# A minibinder for the ribosome maturation factor RimP

The binder covers a surface of RimP from Chitinophagaceae that is made largely of loops. A central loop presents exposed backbone and a leucine, and around it lie charged side chains, the edge of a helix and the hydrophobic end of the chain.

Target sequence: MVNETIKAVESLVQTLLAGDQGYFLVDIRIKPTNNVKVYIDGDQGISIEKCVQINRALYKRLEESGLFPTGDFSLEVSSPGLDEPLKLLRQYRKNIGRQVELVLQDGSKKEGRLLEVSEDGIIVEEVKGKNKKKEVINHTFLFDNIKTTKIQVVF

Starting binder, 69 residues: QKGKVSWEKFEKAFKEAGLPVNEDKFESYKSKFKGKKLNAKEVIKVLKEISIYGSKDAFLDLIAKLKNQ

Structure prediction before any mutation:
Amino acid sequence: MVNETIKAVESLVQTLLAGDQGYFLVDIRIKPTNNVKVYIDGDQGISIEKCVQINRALYKRLEESGLFPTGDFSLEVSSPGLDEPLKLLRQYRKNIGRQVELVLQDGSKKEGRLLEVSEDGIIVEEVKGKNKKKEVINHTFLFDNIKTTKIQVVF
Amino acid sequence: QKGKVSWEKFEKAFKEAGLPVNEDKFESYKSKFKGKKLNAKEVIKVLKEISIYGSKDAFLDLIAKLKNQ
């Protein structure tokens, strides 16, 4: 039942985004009671105004669809939060150049700057040492060996 | 102090970004952090709680401005 509802919401979102090729669906979550959360991202970013625009359009489609026959639902459209793992290749690509933290399948943690993204994995730049003793080391991580990748905020 | 940003720098950058704000939560965090510094985890928590609409890209742009100050 919940899977069928998520698939139906996904179909509506994909139809809505068909004319906005630079934007893509990341995830859909439905919380009690009928709290629909839709996460959208963009290749060039996504503004608050765009999220509001999508929310308004999607809300109308949800009402018309009859997916929530009591009409008792809420809709939140937003970009994934900073603490959410990257899920899609498009998300990795838009974040090339940013600091990331990896948790590998063996539980170990790695960090560095995201340099390259391919279909099979990523290359992460690690800088060791300080000043004139700096070493730059490039590491290749296959997606199959990665549990999570998150944007790392560093001041 | 490396790895931290003052509340005053954060407040200035946040207001300049023009992000919609929950005023009650903003004032609560301002009272908590006025005259103090925040680490990255605290900045992320505050942003998530005081912003009415969250945008990952808007938050990352704000954080980049804080790093360059």

Structures and outcomes alike are computed, so every verdict comes from a prediction rather than an assay. Each variant is built from the best design so far, the incumbent, and compared with it.

1. F59→E replaces a phenylalanine in binder helix 4 that rests against target L82. Predicted binding improves relative to the starting design, and the variant becomes the incumbent. The glutamate still touches L82, reaches target G81 and hydrogen-bonds to the L82 backbone, while binder K56 gains bonds to the backbone of target P80 and G81. A carboxylate can accept a bond from a backbone NH, as a phenyl ring cannot, which may explain the gain.

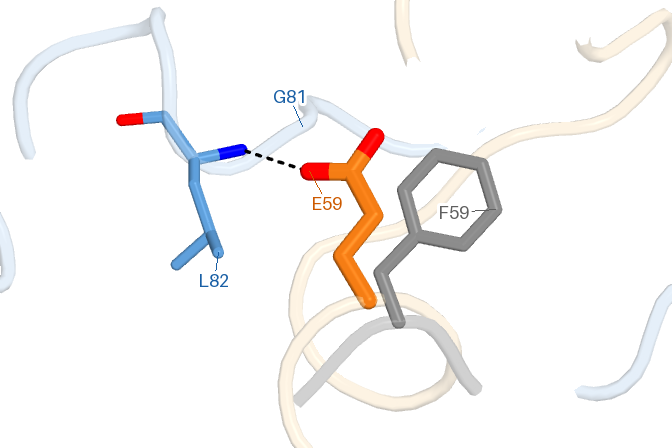
F59→E beside target G81 and L82, with the old side chain gray, the new one orange and target residues blue. The close-ups each come from a single predicted structure, whose polar contacts are dashed; the text follows the consensus of the predictions, so the two can differ.

2. K48→S/K56→R changes two binder lysines. K48, in helix 3, forms a salt bridge with target D83; K56, in helix 4, bonds to the backbone of target P80, G81 and E84. For this variant, the interface is predicted to bind better, and both substitutions are kept. The serine touches D83 without the salt bridge, while the arginine preserves the backbone bonds and adds a salt bridge to target D41. Its broad guanidinium group plausibly serves more partners at once, although neither substitution is tested alone.

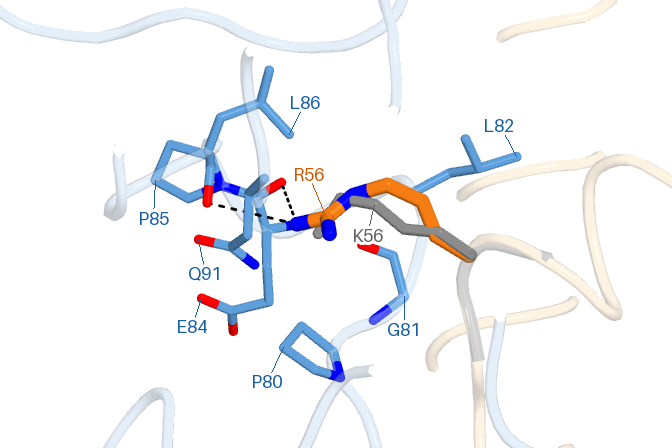
K56→R with target P80, G81, L82, E84 and L86.

3. A40→G removes a helix 3 methyl group that touches target V153 and F155. The variant's modelled binding outperforms the incumbent's, and it is carried forward. The glycine only grazes those residues, but elsewhere binder G54 and D57 gain hydrogen bonds to the backbone of target S79 and I46, respectively, and binder R56 leaves target L86. The smaller residue may let the binder settle differently.

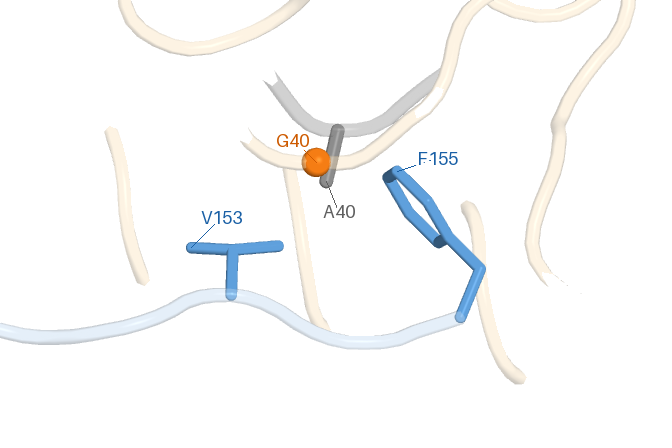
A40→G with target V153 and F155.

4. R56→S/E59→Q alters the helix 4 residues that bond to the backbone of the target's central loop. The predicted effect on binding is negative, and the incumbent stays. The glutamine retains the bond to target L82. The serine bonds through its backbone to target S79, but lacks the arginine's links to D41, P80, G81 and E84. That loss is a likely cause, though removing the charge at binder position 59 may also matter.

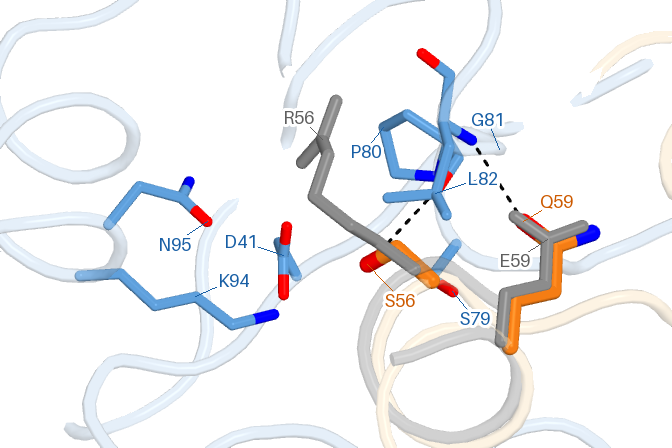
R56→S/E59→Q with target D41, S79, P80, G81 and L82.

5. V5→W/G54→P changes two binder loop residues: V5 touches target F155, and G54 pairs backbone to backbone with target S79. Set against the incumbent, the variant's computed binding is judged far worse. The tryptophan still meets F155, but the proline loses the S79 bonds, and binder V43 and I44 part from target F155 and D83, respectively. Proline lacks a backbone NH and restricts the chain, making it the likelier culprit, although the bulky tryptophan cannot be cleared.

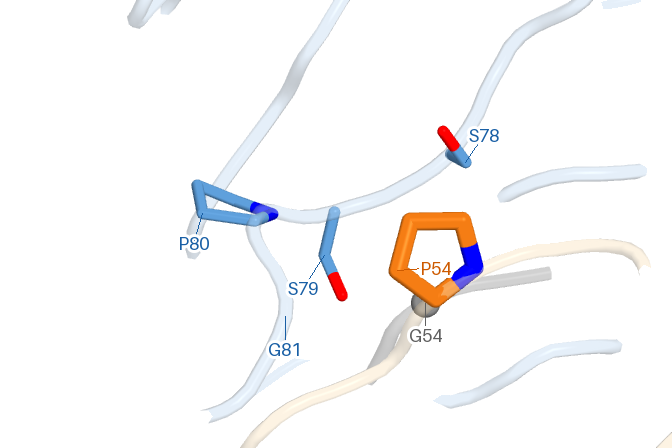
G54→P with target S78, S79, P80 and G81.

6. S55→F enlarges a binder loop serine that only brushes target I46 and S79 to G81. Predicted binding is essentially unchanged, so the incumbent remains. The ring lies against target I48, C51 and S78, and binder A58 now meets I48 too. Lost contacts, between binder K41 and target E101 and between binder R56 and target G81, may offset the added burial.

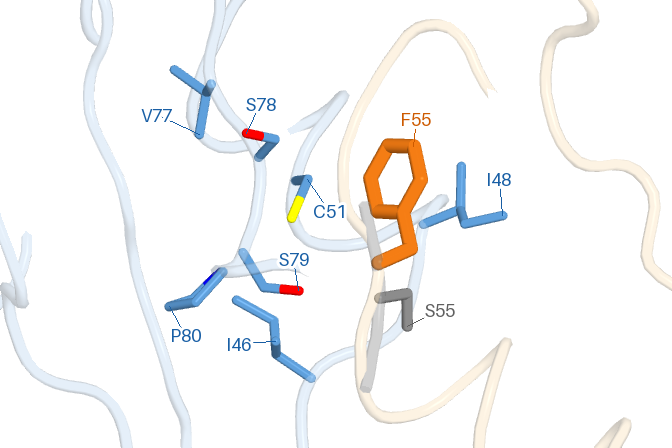
S55→F with target I46, I48, C51, S78 and S79.

7. S48→Q/R56→S replaces the binder serine beside target D83 and the arginine that links target D41 with the central loop. This interface is expected to bind far worse, and the variant is set aside. The glutamine touches D83 much as its predecessor does. The new serine holds target P80 and L82 but loses D41, G81 and E84. A second setback involving R56→S suggests that serine is too short for this site.

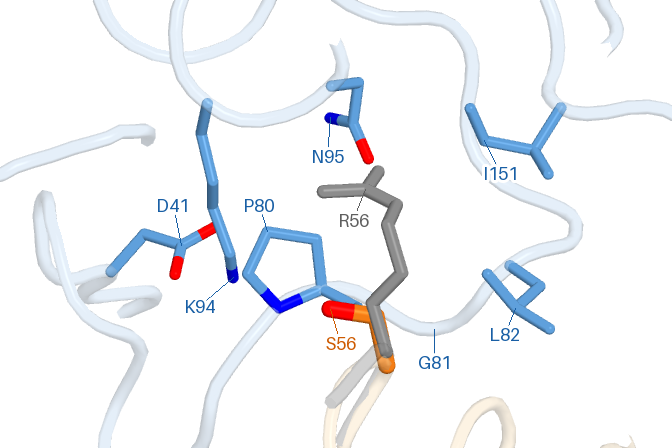
R56→S with target D41, P80, G81 and L82.

8. L38→Y/Y53→N changes binder loop residues, the leucine at the fringe of target F155 and the tyrosine against target S78. In the prediction, the variant underperforms the incumbent by a wide margin. Each new residue makes much the same contact as the old, but binder G54 loses its backbone pairing with target S79. The tyrosine at position 53 may help to shape that loop, though the contacts do not fully explain so large a drop or assign it to either substitution.

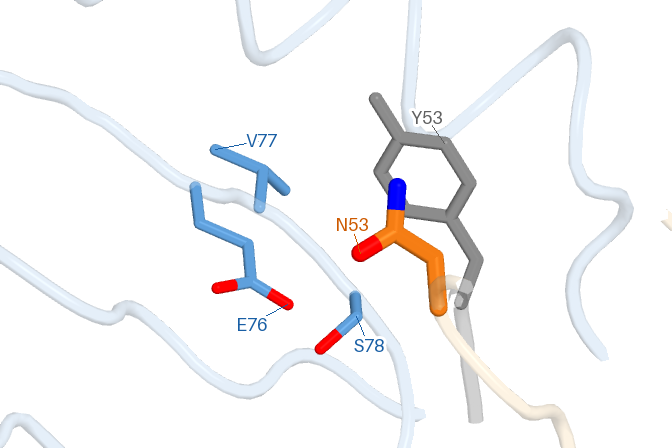
Y53→N with target E76, V77 and S78.

9. I44→F/E59→T replaces a helix 3 isoleucine lying against target L82, D83 and V153, and the glutamate bonded to the L82 backbone. The computed effect on binding is strongly negative, and neither is adopted. The phenylalanine keeps the same neighbours, whereas the threonine touches L82 without the hydrogen bond and loses target G81. Threonine is probably too short to make the bond, and the larger ring may add crowding.

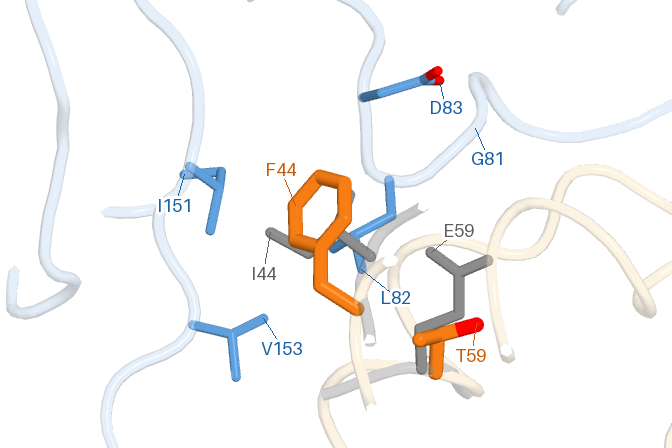
I44→F/E59→T with target G81, L82, D83 and V153.

10. S55→F/A58→I pairs the loop substitution of variant 6 with a change to a helix 4 alanine that has no steady target contact. Predicted binding is judged better than the incumbent's, and both are carried forward. The phenylalanine meets target I48, C51 and S79, and the isoleucine also covers I48. Since S55→F alone makes little difference, the isoleucine appears to tip the balance, perhaps by completing a hydrophobic cluster. Whether it would help without the ring is untested.

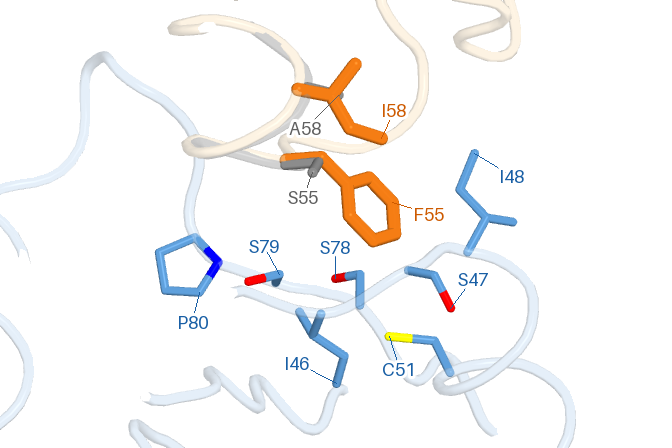
S55→F/A58→I with target I48, C51, S78 and S79.

11. I63→V trims a helix 4 side chain that touches target V153 and F155. Modelled binding is about the same, and the incumbent keeps its isoleucine. The valine retains V153 and gives up F155, suggesting that this particular contact with the ring contributes little.

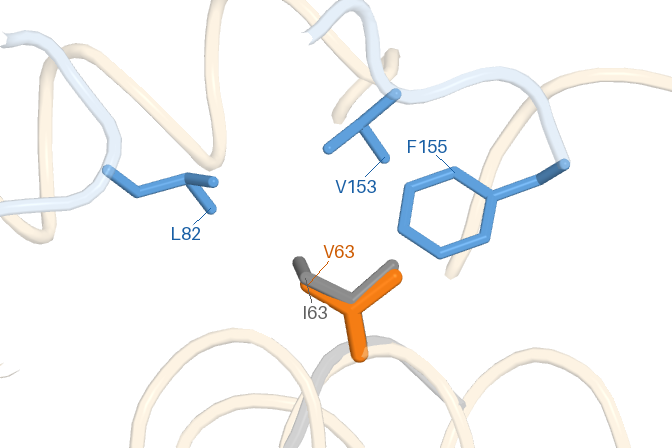
I63→V with target L82, V153 and F155.

12. E59→K/L60→P changes neighbours in helix 4: the glutamate bonded to target L82 and a leucine resting on target L82 and R98. The interface is predicted to bind far worse, and the variant is dropped. No reliable bound arrangement emerges, so new contacts cannot be described. On general grounds, proline may disrupt the helix, and a lysine side chain cannot accept the glutamate's hydrogen bond.

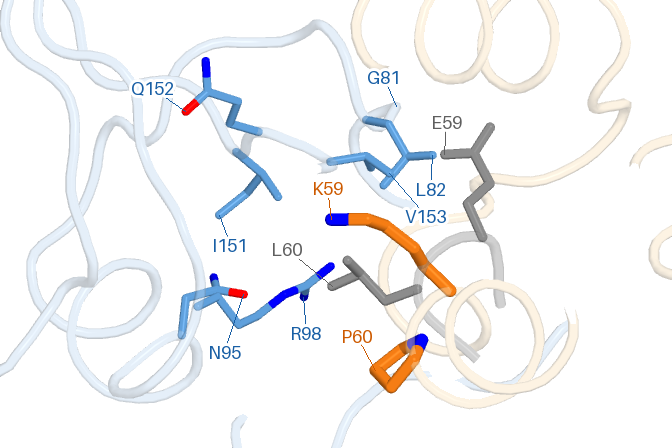
E59→K/L60→P with target G81, L82, N95 and R98.

13. R56→K/L60→E exchanges the binder arginine paired with target D41 and the leucine beside target L82 and R98. The variant's computed binding falls far short of the incumbent's. The glutamate gains a salt bridge to R98, but the lysine loses the D41 bridge and the bonds to target G81 and E84, and sits near the like charges of target K94 and R98. The new ion pair apparently cannot repay these changes, and placing a charge against L82 may carry its own cost.

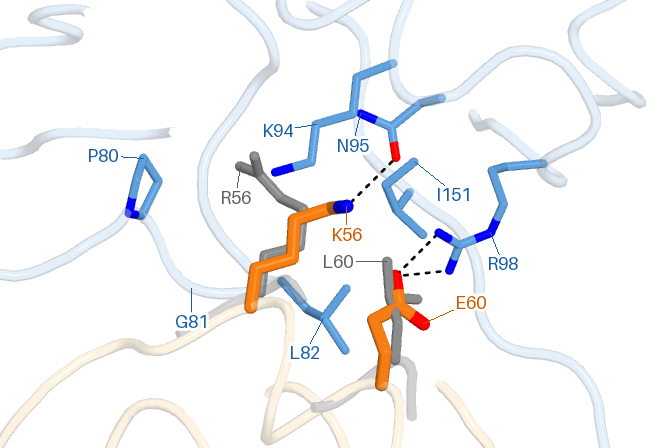
R56→K/L60→E with target L82, K94, N95 and R98.

14. R56→H/E59→R replaces both helix 4 side chains that bond to the central loop's backbone. The expected effect on binding is strongly negative, and the incumbent stands. The histidine reaches target N95 and I151 but loses D41, G81 and E84. The new arginine touches target L82 without a hydrogen bond. Proximity to this loop seems a poor substitute for matching its donors and acceptors.

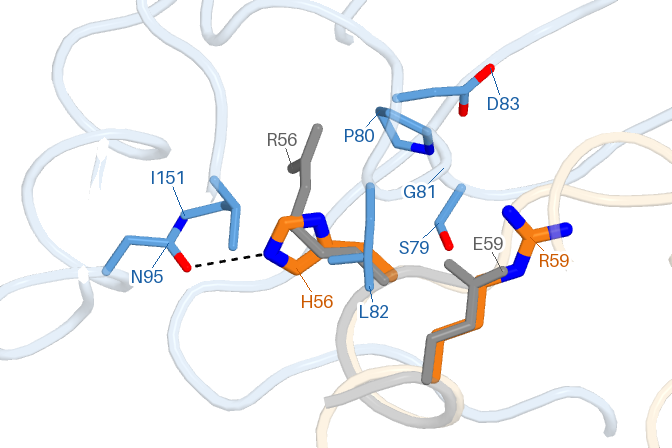
R56→H/E59→R with target P80, G81, L82, N95 and I151.

15. D57→T removes a helix 4 carboxylate that touches target G45 and forms a salt bridge with target K94, while lying near the like charge of target D41. Compared with the incumbent, predicted binding is judged worse, so the aspartate stays. The threonine keeps only the G45 contact. The attraction to K94 probably outweighs any repulsion from D41.

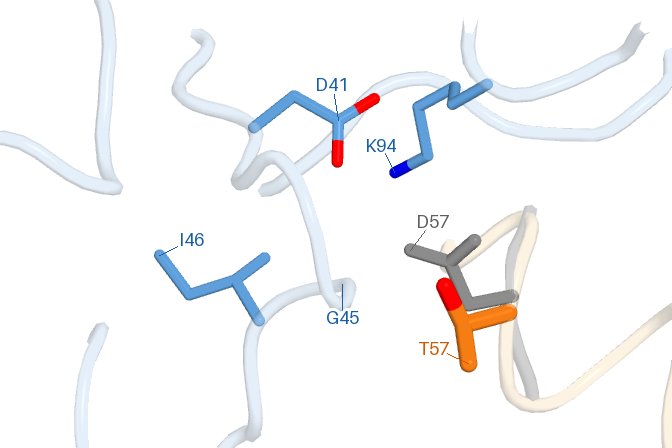
D57→T with target D41, G45, I46 and K94.

16. L47→E puts a charge in place of a helix 3 leucine that scarcely reaches target L82. Modelled binding weakens relative to the incumbent, and the leucine is retained. The glutamate is equally peripheral, and binder D57 and E59 even gain contacts, so the interface does not explain the result. The leucine may support the binder's own fold.

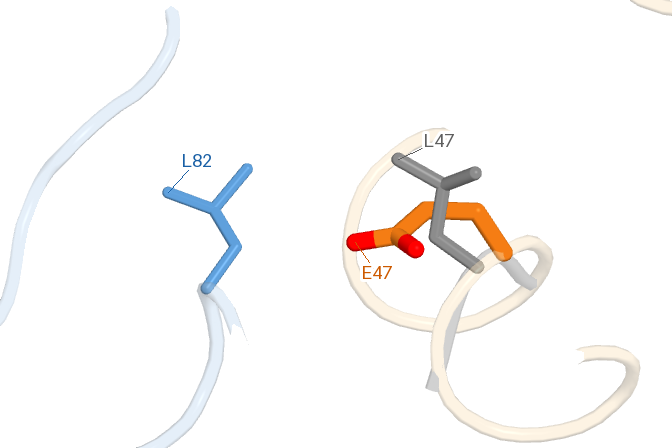
L47→E with target L82.

The best design overall is variant 10, which carries A40→G/K48→S/S55→F/K56→R/A58→I/F59→E. It is predicted to bind far better than the starting design, and its interface is modelled with confidence.

Final sequence: QKGKVSWEKFEKAFKEAGLPVNEDKFESYKSKFKGKKLNGKEVIKVLSEISIYGFRDIELDLIAKLKNQ

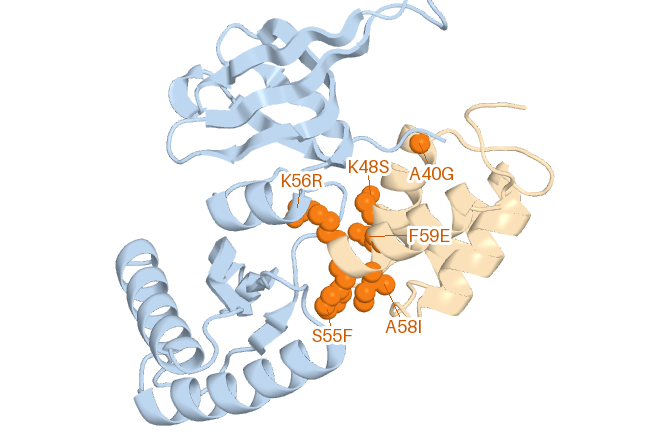
The whole final complex, with the target pale blue, the binder pale orange and the side chains that differ from the start as orange spheres.

The predictions favor a binder that hydrogen-bonds to the target backbone from S79 to E84 and surrounds target L82. On the binder, this means arginine at 56, which also reaches target D41, glutamate at 59 for the L82 backbone, and aspartate at 57 for target K94. The preceding binder loop fares best with Y53 and G54 intact.

Hydrophobic contacts flank this polar centre. Binder F55 and I58 together cover target I48, binder I44 and L60 adjoin target L82, and binder V5, V43, I63 and L66 gather around target F155. Valine also serves at binder position 63, and glycine is preferred to alanine at 40. The predictions disfavor threonine at binder position 57 and glutamate at 47. On the less direct evidence of paired substitutions, they also argue against proline at 54 or 60, replacing the arginine at 56, a short or positive side chain at 59, and glutamate at 60.